# Designing a nanobody against a Leviviricetes coat protein

Target, the Leviviricetes coat protein: MAIGDPITFAYDGANITLNRTGWGSYSSVYEGVATGLALKLSFKHTIPAIGADGESHLVRLDVDHFDTTTLAFLRRTSAWISTRTDGLPQDNENSEDAMEALVDFLTDGNITKVVGRQS

Starting nanobody: QVQLQESGGGLVQAGGSLRLSCAASRSLNDDVIYNWYRQPPGMQRELVATIAGTLFTRYADSVKGRFTISRDRARNTVYLQMNSLKPEDTGVYYCNAIEPDEDGESYSEYWGQGTQVTVSS

The two are predicted to dock like this:
Amino acid sequence: MAIGDPITFAYDGANITLNRTGWGSYSSVYEGVATGLALKLSFKHTIPAIGADGESHLVRLDVDHFDTTTLAFLRRTSAWISTRTDGLPQDNENSEDAMEALVDFLTDGNITKVVGRQS
Amino acid sequence: QVQLQESGGGLVQAGGSLRLSCAASRSLNDDVIYNWYRQPPGMQRELVATIAGTLFTRYADSVKGRFTISRDRARNTVYLQMNSLKPEDTGVYYCNAIEPDEDGESYSEYWGQGTQVTVSS
């Protein structure tokens, strides 16, 4: 099942519609807007030739913040997750297991600890 | 180093139109933020329009509905279409670009030298 278009994306307690605005053979970009915010969700896949370096997959969120009075750009906040595996044969199940484990660890409480500089 | 070169300014009668162009000396990242500022005579520079990505555009209230910002990635150019011009729109118009690095750790900011727009009554 392909990633849909549009995506409904929850951010800071609000649902934001992300529309696909770009794509390539192994990439796509979805954009959404809210008051003072420009959101970009990116997908990128590196698929090696047979016998080459490993396969990787990236999901990245970038949020640009703007002053709602002056319109000025203020800052960007970004977060991403990626997987990498040696490619032969293609090892989707182990990549899924690793990503699922990482996502399951990143509960709200553990996210707060990470951004609070705990390890 | 990136140079921004504005063009398209000039003298125009009230109610007329102009299209400003701002060409970048190289391709900037897709997530660059372009701004148009203006400086009216004897006043401070003010932000007029901003574009980020393909969907985010914002305008100062004084120009909303009359000005349109757009980007042509193939030409490394951002535009400001100015319609229904008023004498109050007179000033020097500056192109500004804020280019985040890939990891978001820093930003490069670029300014053009400005182009004069004069709207006569």

All structures and binding effects described here were predicted by computation, not measured.

Round 1. The first swap was Y34F, at a CDR1 tyrosine that had no steady contact with the target. It left predicted binding about the same, so the starting design remained the parent sequence. Phe34 made no lasting contact either, which suggests the hydroxyl mattered little to the interface.

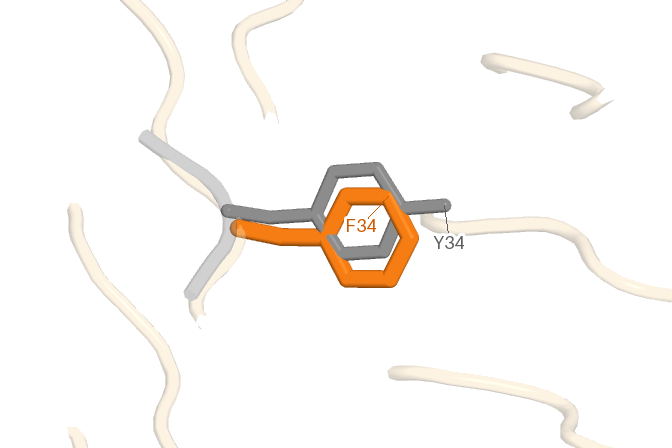
Y34F, with no target residue near enough to draw; close-ups show old side chains in gray, new ones in orange and target residues in blue. Throughout, dashed lines are the polar contacts of just the one model drawn; the text counts only contacts that most of the models share.

Round 2. T54S trimmed a CDR2 threonine that hydrogen-bonded to target Glu31 through both backbone and side chain. The binder bearing it was predicted to engage about as tightly as the parent sequence, which stayed in place. Ser54 kept those bonds and packed against target Thr21, so the methyl group appeared dispensable.

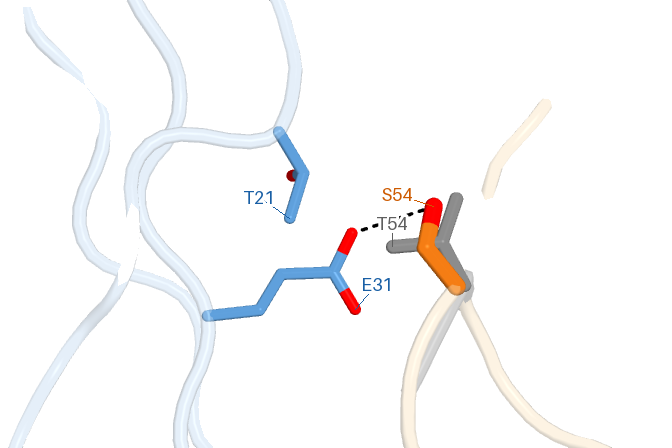
T54S beside target Thr21 and Glu31.

Round 3. D31Y replaced a CDR1 aspartate that formed salt bridges with target Lys40 and Arg76 and also rested against that arginine. Under this swap, the modelled interface became far weaker. No reliable bound structure emerged, plausibly because a bulky, neutral ring cannot replace a carboxylate paired with positive charges.

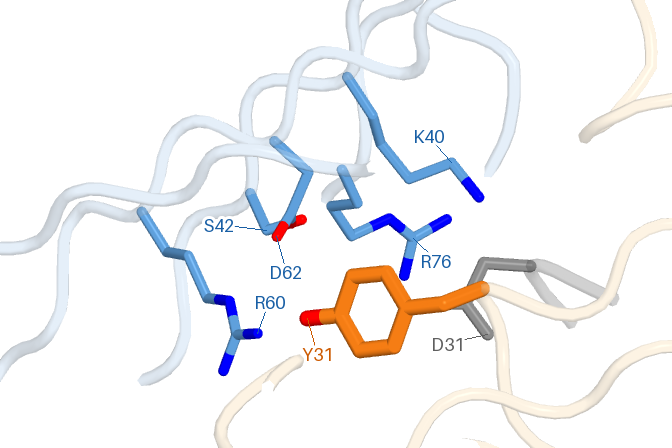
D31Y with nearby target residues, including Lys40, Arg60 and Arg76.

Round 4. D31F, T54L and Y107N came together. Binder Asp31 and Thr54 made the polar contacts just described, while Tyr107 in CDR3 lay against target Phe73 and Arg76 and hydrogen-bonded to the latter's backbone. Relative to the parent sequence, predicted binding deteriorated sharply. The variant could not be placed with confidence, and lost polar contacts may have contributed, though no single swap could be blamed.

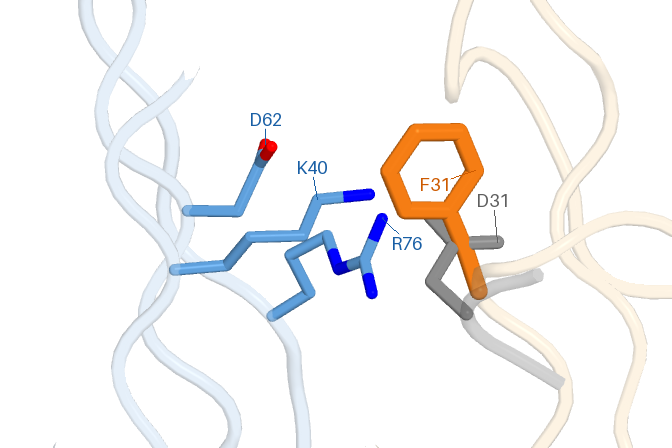
D31F, laid onto the parent's pose, near target Lys40, Asp62 and Arg76.

Round 5. F56I changed a CDR2 phenylalanine nestled against target Val33, Leu37, Ala38 and Phe66. This binder was computed to bind far more weakly than the parent sequence, and its position was uncertain. Isoleucine is also hydrophobic, so the patch probably needed the reach and flat shape of a ring.

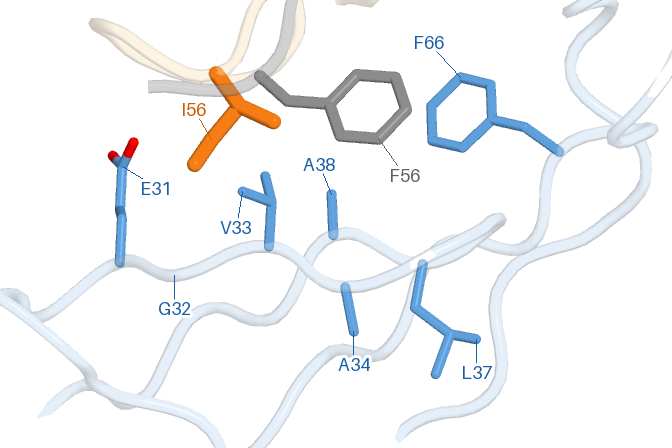
F56I among target residues including Val33, Leu37, Ala38 and Phe66.

Round 6. I33H altered a CDR1 isoleucine that leaned on target Phe66 and Phe73. Once it was in the sequence, expected affinity was much lower. There was no trustworthy pose to inspect, but polar histidine may have been a poor partner for these nonpolar rings.

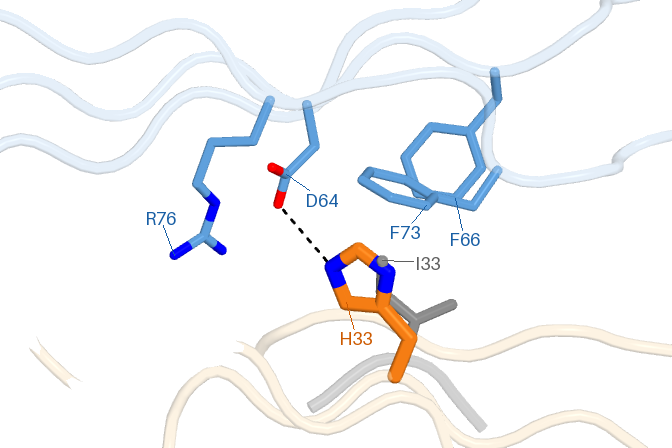
I33H near target Asp64, Phe66, Phe73 and Arg76.

Round 7. Next came G53V and Y59N in CDR2, where Gly53 only grazed target Glu31 and Tyr59 only grazed target Leu71. The pair greatly worsened predicted binding and left the docking unresolved. Such faint contacts did not explain the loss. Valine may have crowded the loop or strained its backbone, but the swaps were not separated.

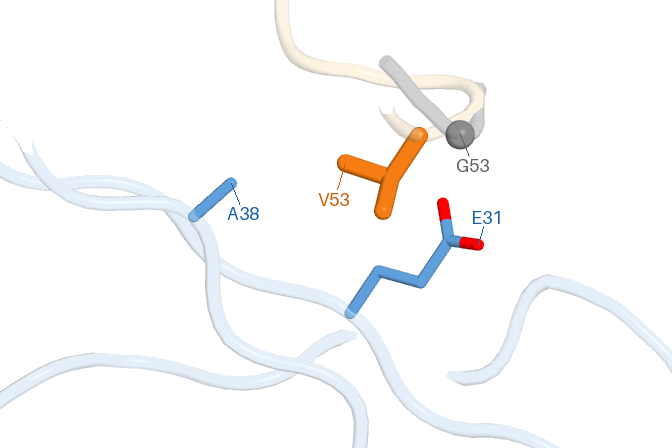
G53V beside target Glu31 and Ala38.

Round 8. D31F, G53L and Y59S changed the binder's salt-bridging aspartate along with the same two lightly touching CDR2 residues. The binder bearing them was predicted to engage far less tightly than the parent sequence. No dependable complex was found. Losing the aspartate's charge could have sufficed, as round 3 suggested, though the other swaps may also have mattered.

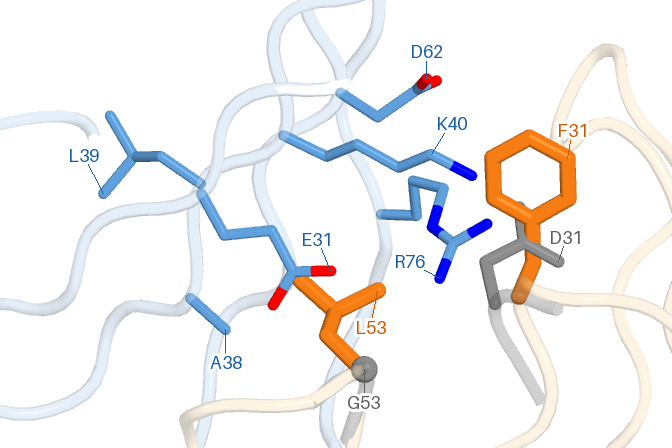
D31F and G53L with target residues including Glu31, Lys40 and Arg76.

Round 9. F56S and Y107Q removed two binder rings, the first from the target's hydrophobic patch around Leu37 and the second from target Phe73 and Arg76. Under these swaps, the computed interface became much weaker, with no clear binding arrangement. Smaller polar side chains presumably covered less nonpolar surface, although each swap's share was unknown.

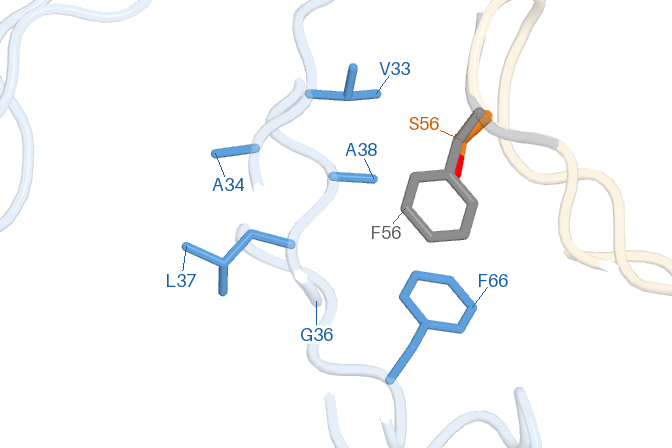
F56S facing target residues including Val33, Leu37 and Phe66.

Round 10. Y107D changed only the CDR3 tyrosine that touched target Phe73 and Arg76. Predicted binding held roughly steady, and the parent sequence was retained. Asp107 merely brushed Phe73 and lacked the hydrogen bond to Arg76, while binder Pro100 gained packing against Phe73. That shift may have compensated, or the tyrosine may have contributed less than its contacts implied.

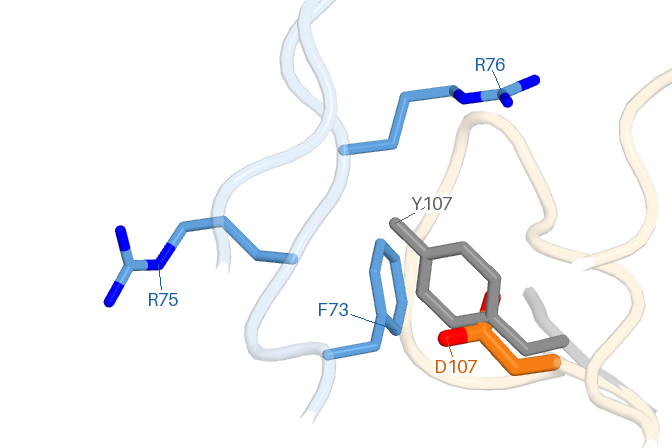
Y107D near target Phe73, Arg75 and Arg76.

Round 11. I98W enlarged a CDR3 isoleucine that sat against target Phe73. This binder was modelled as binding far more weakly than the parent sequence. Its contacts could not be established, but tryptophan was probably too large for the space beside that ring.

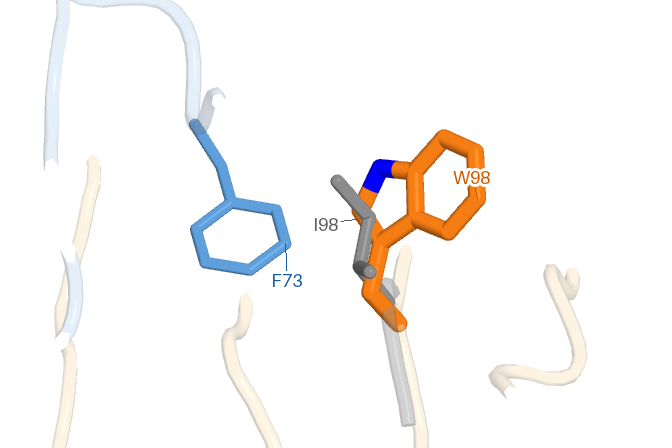
I98W beside target Phe73.

Round 12. F56W put a larger aromatic in place of the binder phenylalanine that covered target Val33, Leu37, Ala38 and Phe66. With it in the sequence, predicted affinity was far lower, and no convincing pose appeared. Together with F56I, this suggested that the patch selected for size and shape as well as hydrophobicity.

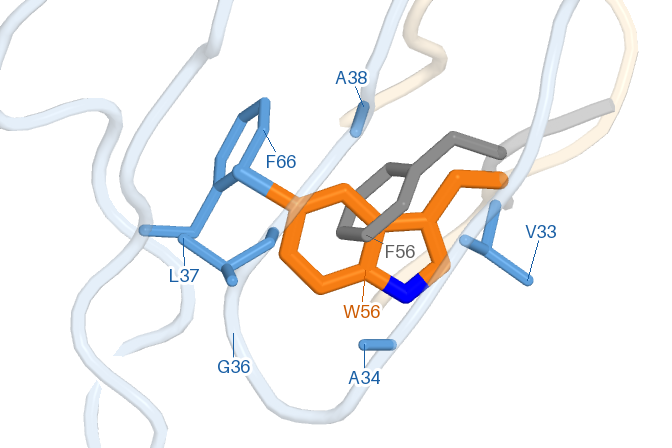
F56W with target residues including Val33, Leu37, Ala38 and Phe66.

Round 13. This round combined I33T, G53H and F56Y. Binder Ile33 had touched target Phe66 and Phe73, Gly53 had skimmed target Glu31, and Phe56 had occupied the hydrophobic patch. The combination made computed binding much worse and left the binder's placement in doubt. Lost packing at position 33 or crowding at 53 was plausible, but neither was isolated.

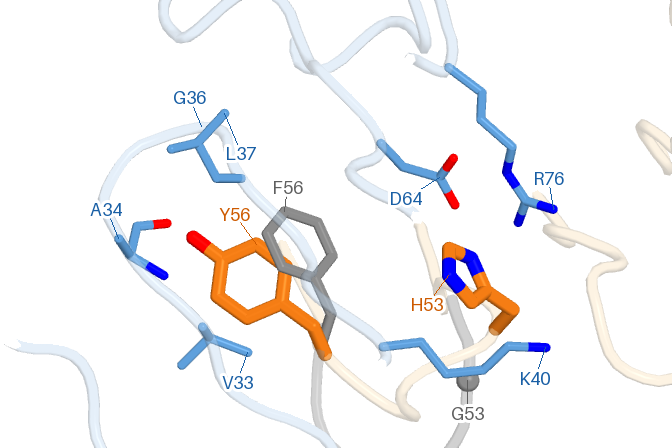
F56Y and G53H, laid onto the parent's pose, near target residues including Val33, Leu37 and Lys40.

Round 14. G53W and Y107Q replaced the binder glycine near target Glu31 and the tyrosine against target Phe73 and Arg76. The binder bearing both was expected to engage much less tightly than the parent sequence, and it had no well-defined bound position. Since position 107 had tolerated aspartate, tryptophan's bulk was the likelier cause, though unproven.

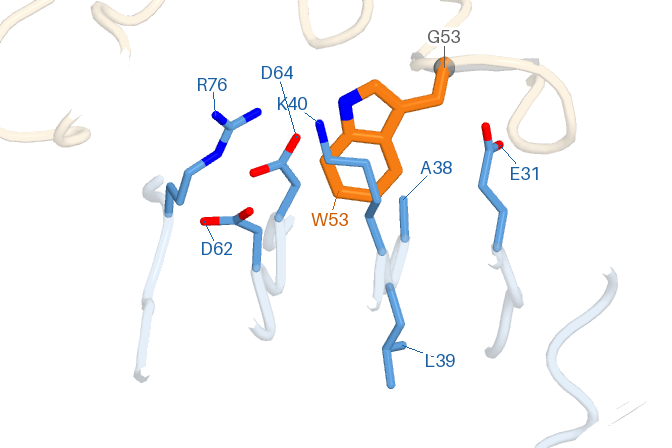
G53W among target residues including Glu31, Ala38 and Lys40.

Round 15. R58A shortened a CDR2 arginine that hydrogen-bonded to the backbone of target Ala34 and lay against target Leu71. Under this swap, the predicted interface became stronger, and the variant became the parent sequence. Ala58 lost the bond and scarcely reached Leu71, so the contacts did not explain the gain. Perhaps holding a long, charged side chain there had cost more than it returned.

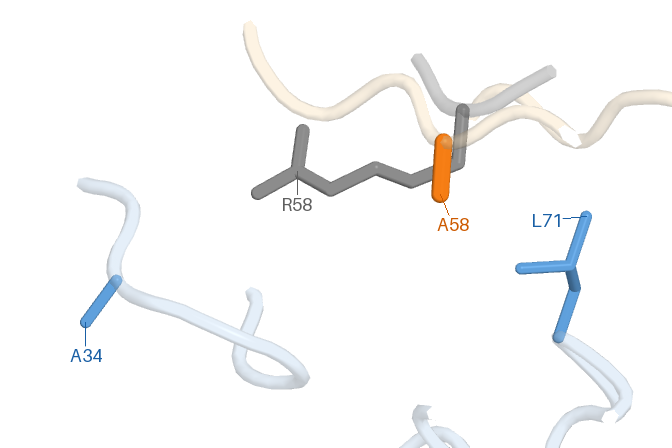
R58A beside target Ala34 and Leu71.

Round 16. I98A and Y107E were made on the new parent sequence. Both original CDR3 residues touched target Phe73, and Tyr107 still bonded to the backbone of target Arg76. Relative to that parent, modelled binding deteriorated greatly, leaving no reliable contacts to read. The pair may have stripped too much packing from Phe73.

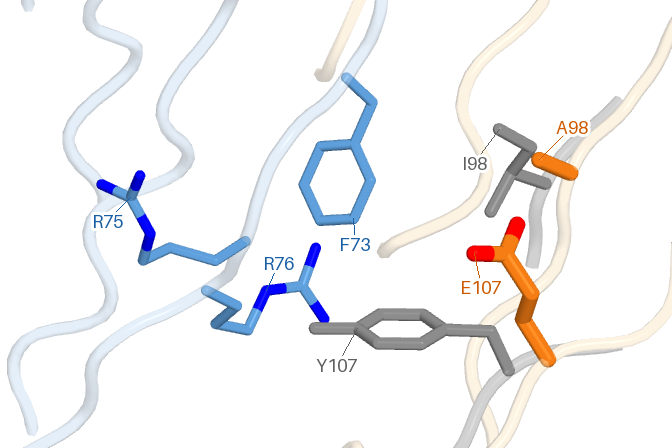
I98A and Y107E near target Phe73, Arg75 and Arg76.

Round 17. V32T, T54S and F56Y were tried together. Binder Val32 in CDR1 had no steady contact, Thr54 bonded to target Glu31, and Phe56 now covered target Val33, Gly36, Leu37, Ala38 and Phe66. This binder was predicted to bind more strongly than the parent sequence, so all three swaps joined R58A. Thr32 still lacked a steady partner, Ser54 kept the Glu31 bonds and added packing against target Thr21, and Tyr56 covered the same patch. These conservative changes may have refined the fit, but none could be credited individually, and T54S alone had been neutral.

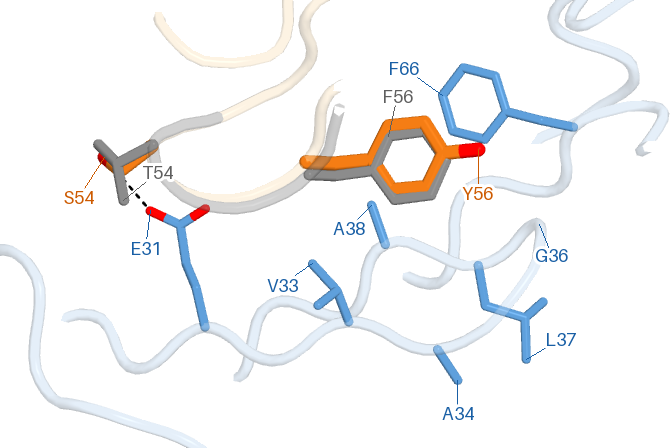
F56Y and T54S with target residues including Glu31, Val33, Leu37 and Phe66.

Round 18. Y34F and P100Y changed the contact-free CDR1 tyrosine and a CDR3 proline that rested on target Arg76. Once both were in the sequence, predicted affinity was higher, and they were kept. Phe34 again had no steady contact, while Tyr100 packed against target Phe73 and Arg76. Binder Asp31 lost its packing against Arg76, as did Tyr107 against Phe73. A ring spanning aromatic and cationic partners could explain the gain, particularly as Y34F had been neutral earlier, but P100Y was never tested alone.

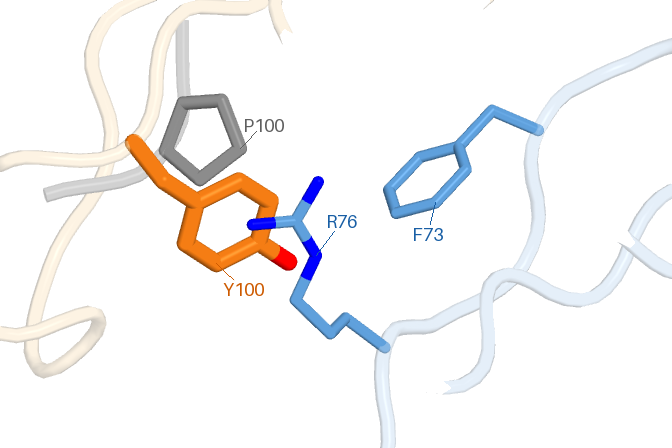
P100Y beside target Phe73 and Arg76.

The best design came from round 18 and carried V32T, Y34F, T54S, F56Y, R58A and P100Y. It was predicted to bind far better than the starting nanobody, with moderate confidence in the modelled interface.

Final sequence: QVQLQESGGGLVQAGGSLRLSCAASRSLNDDTIFNWYRQPPGMQRELVATIAGSLYTAYADSVKGRFTISRDRARNTVYLQMNSLKPEDTGVYYCNAIEYDEDGESYSEYWGQGTQVTVSS

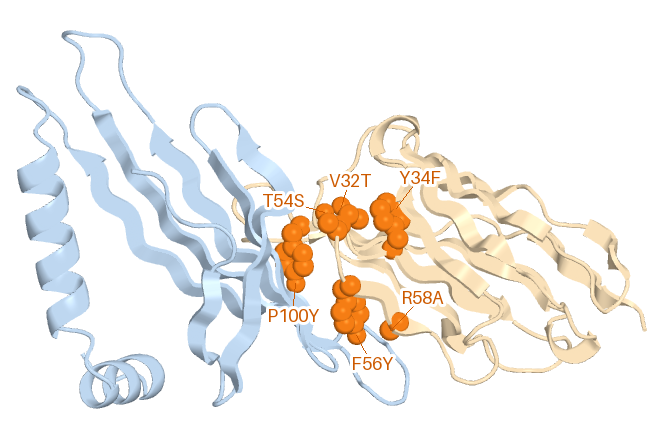
The final complex, with the target in pale blue, the binder in pale orange and side chains that differ from the start as orange spheres.

For this target, the predictions favor closely fitted hydrophobic packing supported by a few polar anchors. Binder position 56 prefers phenylalanine or tyrosine over target Val33, Gly36, Leu37, Ala38 and Phe66. Isoleucine suits position 33, against target Phe66 and Phe73, and position 98, against Phe73. The anchors are an aspartate at binder position 31, paired with target Lys40 and Arg76, and a small hydroxyl side chain at 54, bonded to target Glu31. The predictions also favor alanine over arginine at binder position 58 and, less certainly, tyrosine at 100, while 107 can do without its ring.

They argue against replacing binder Asp31 with an aromatic residue, or putting histidine at 33, tryptophan at 98, or either isoleucine or tryptophan at 56. Binder Gly53 is safest left alone: every variant that enlarged it had far weaker predicted binding, although each carried other swaps too.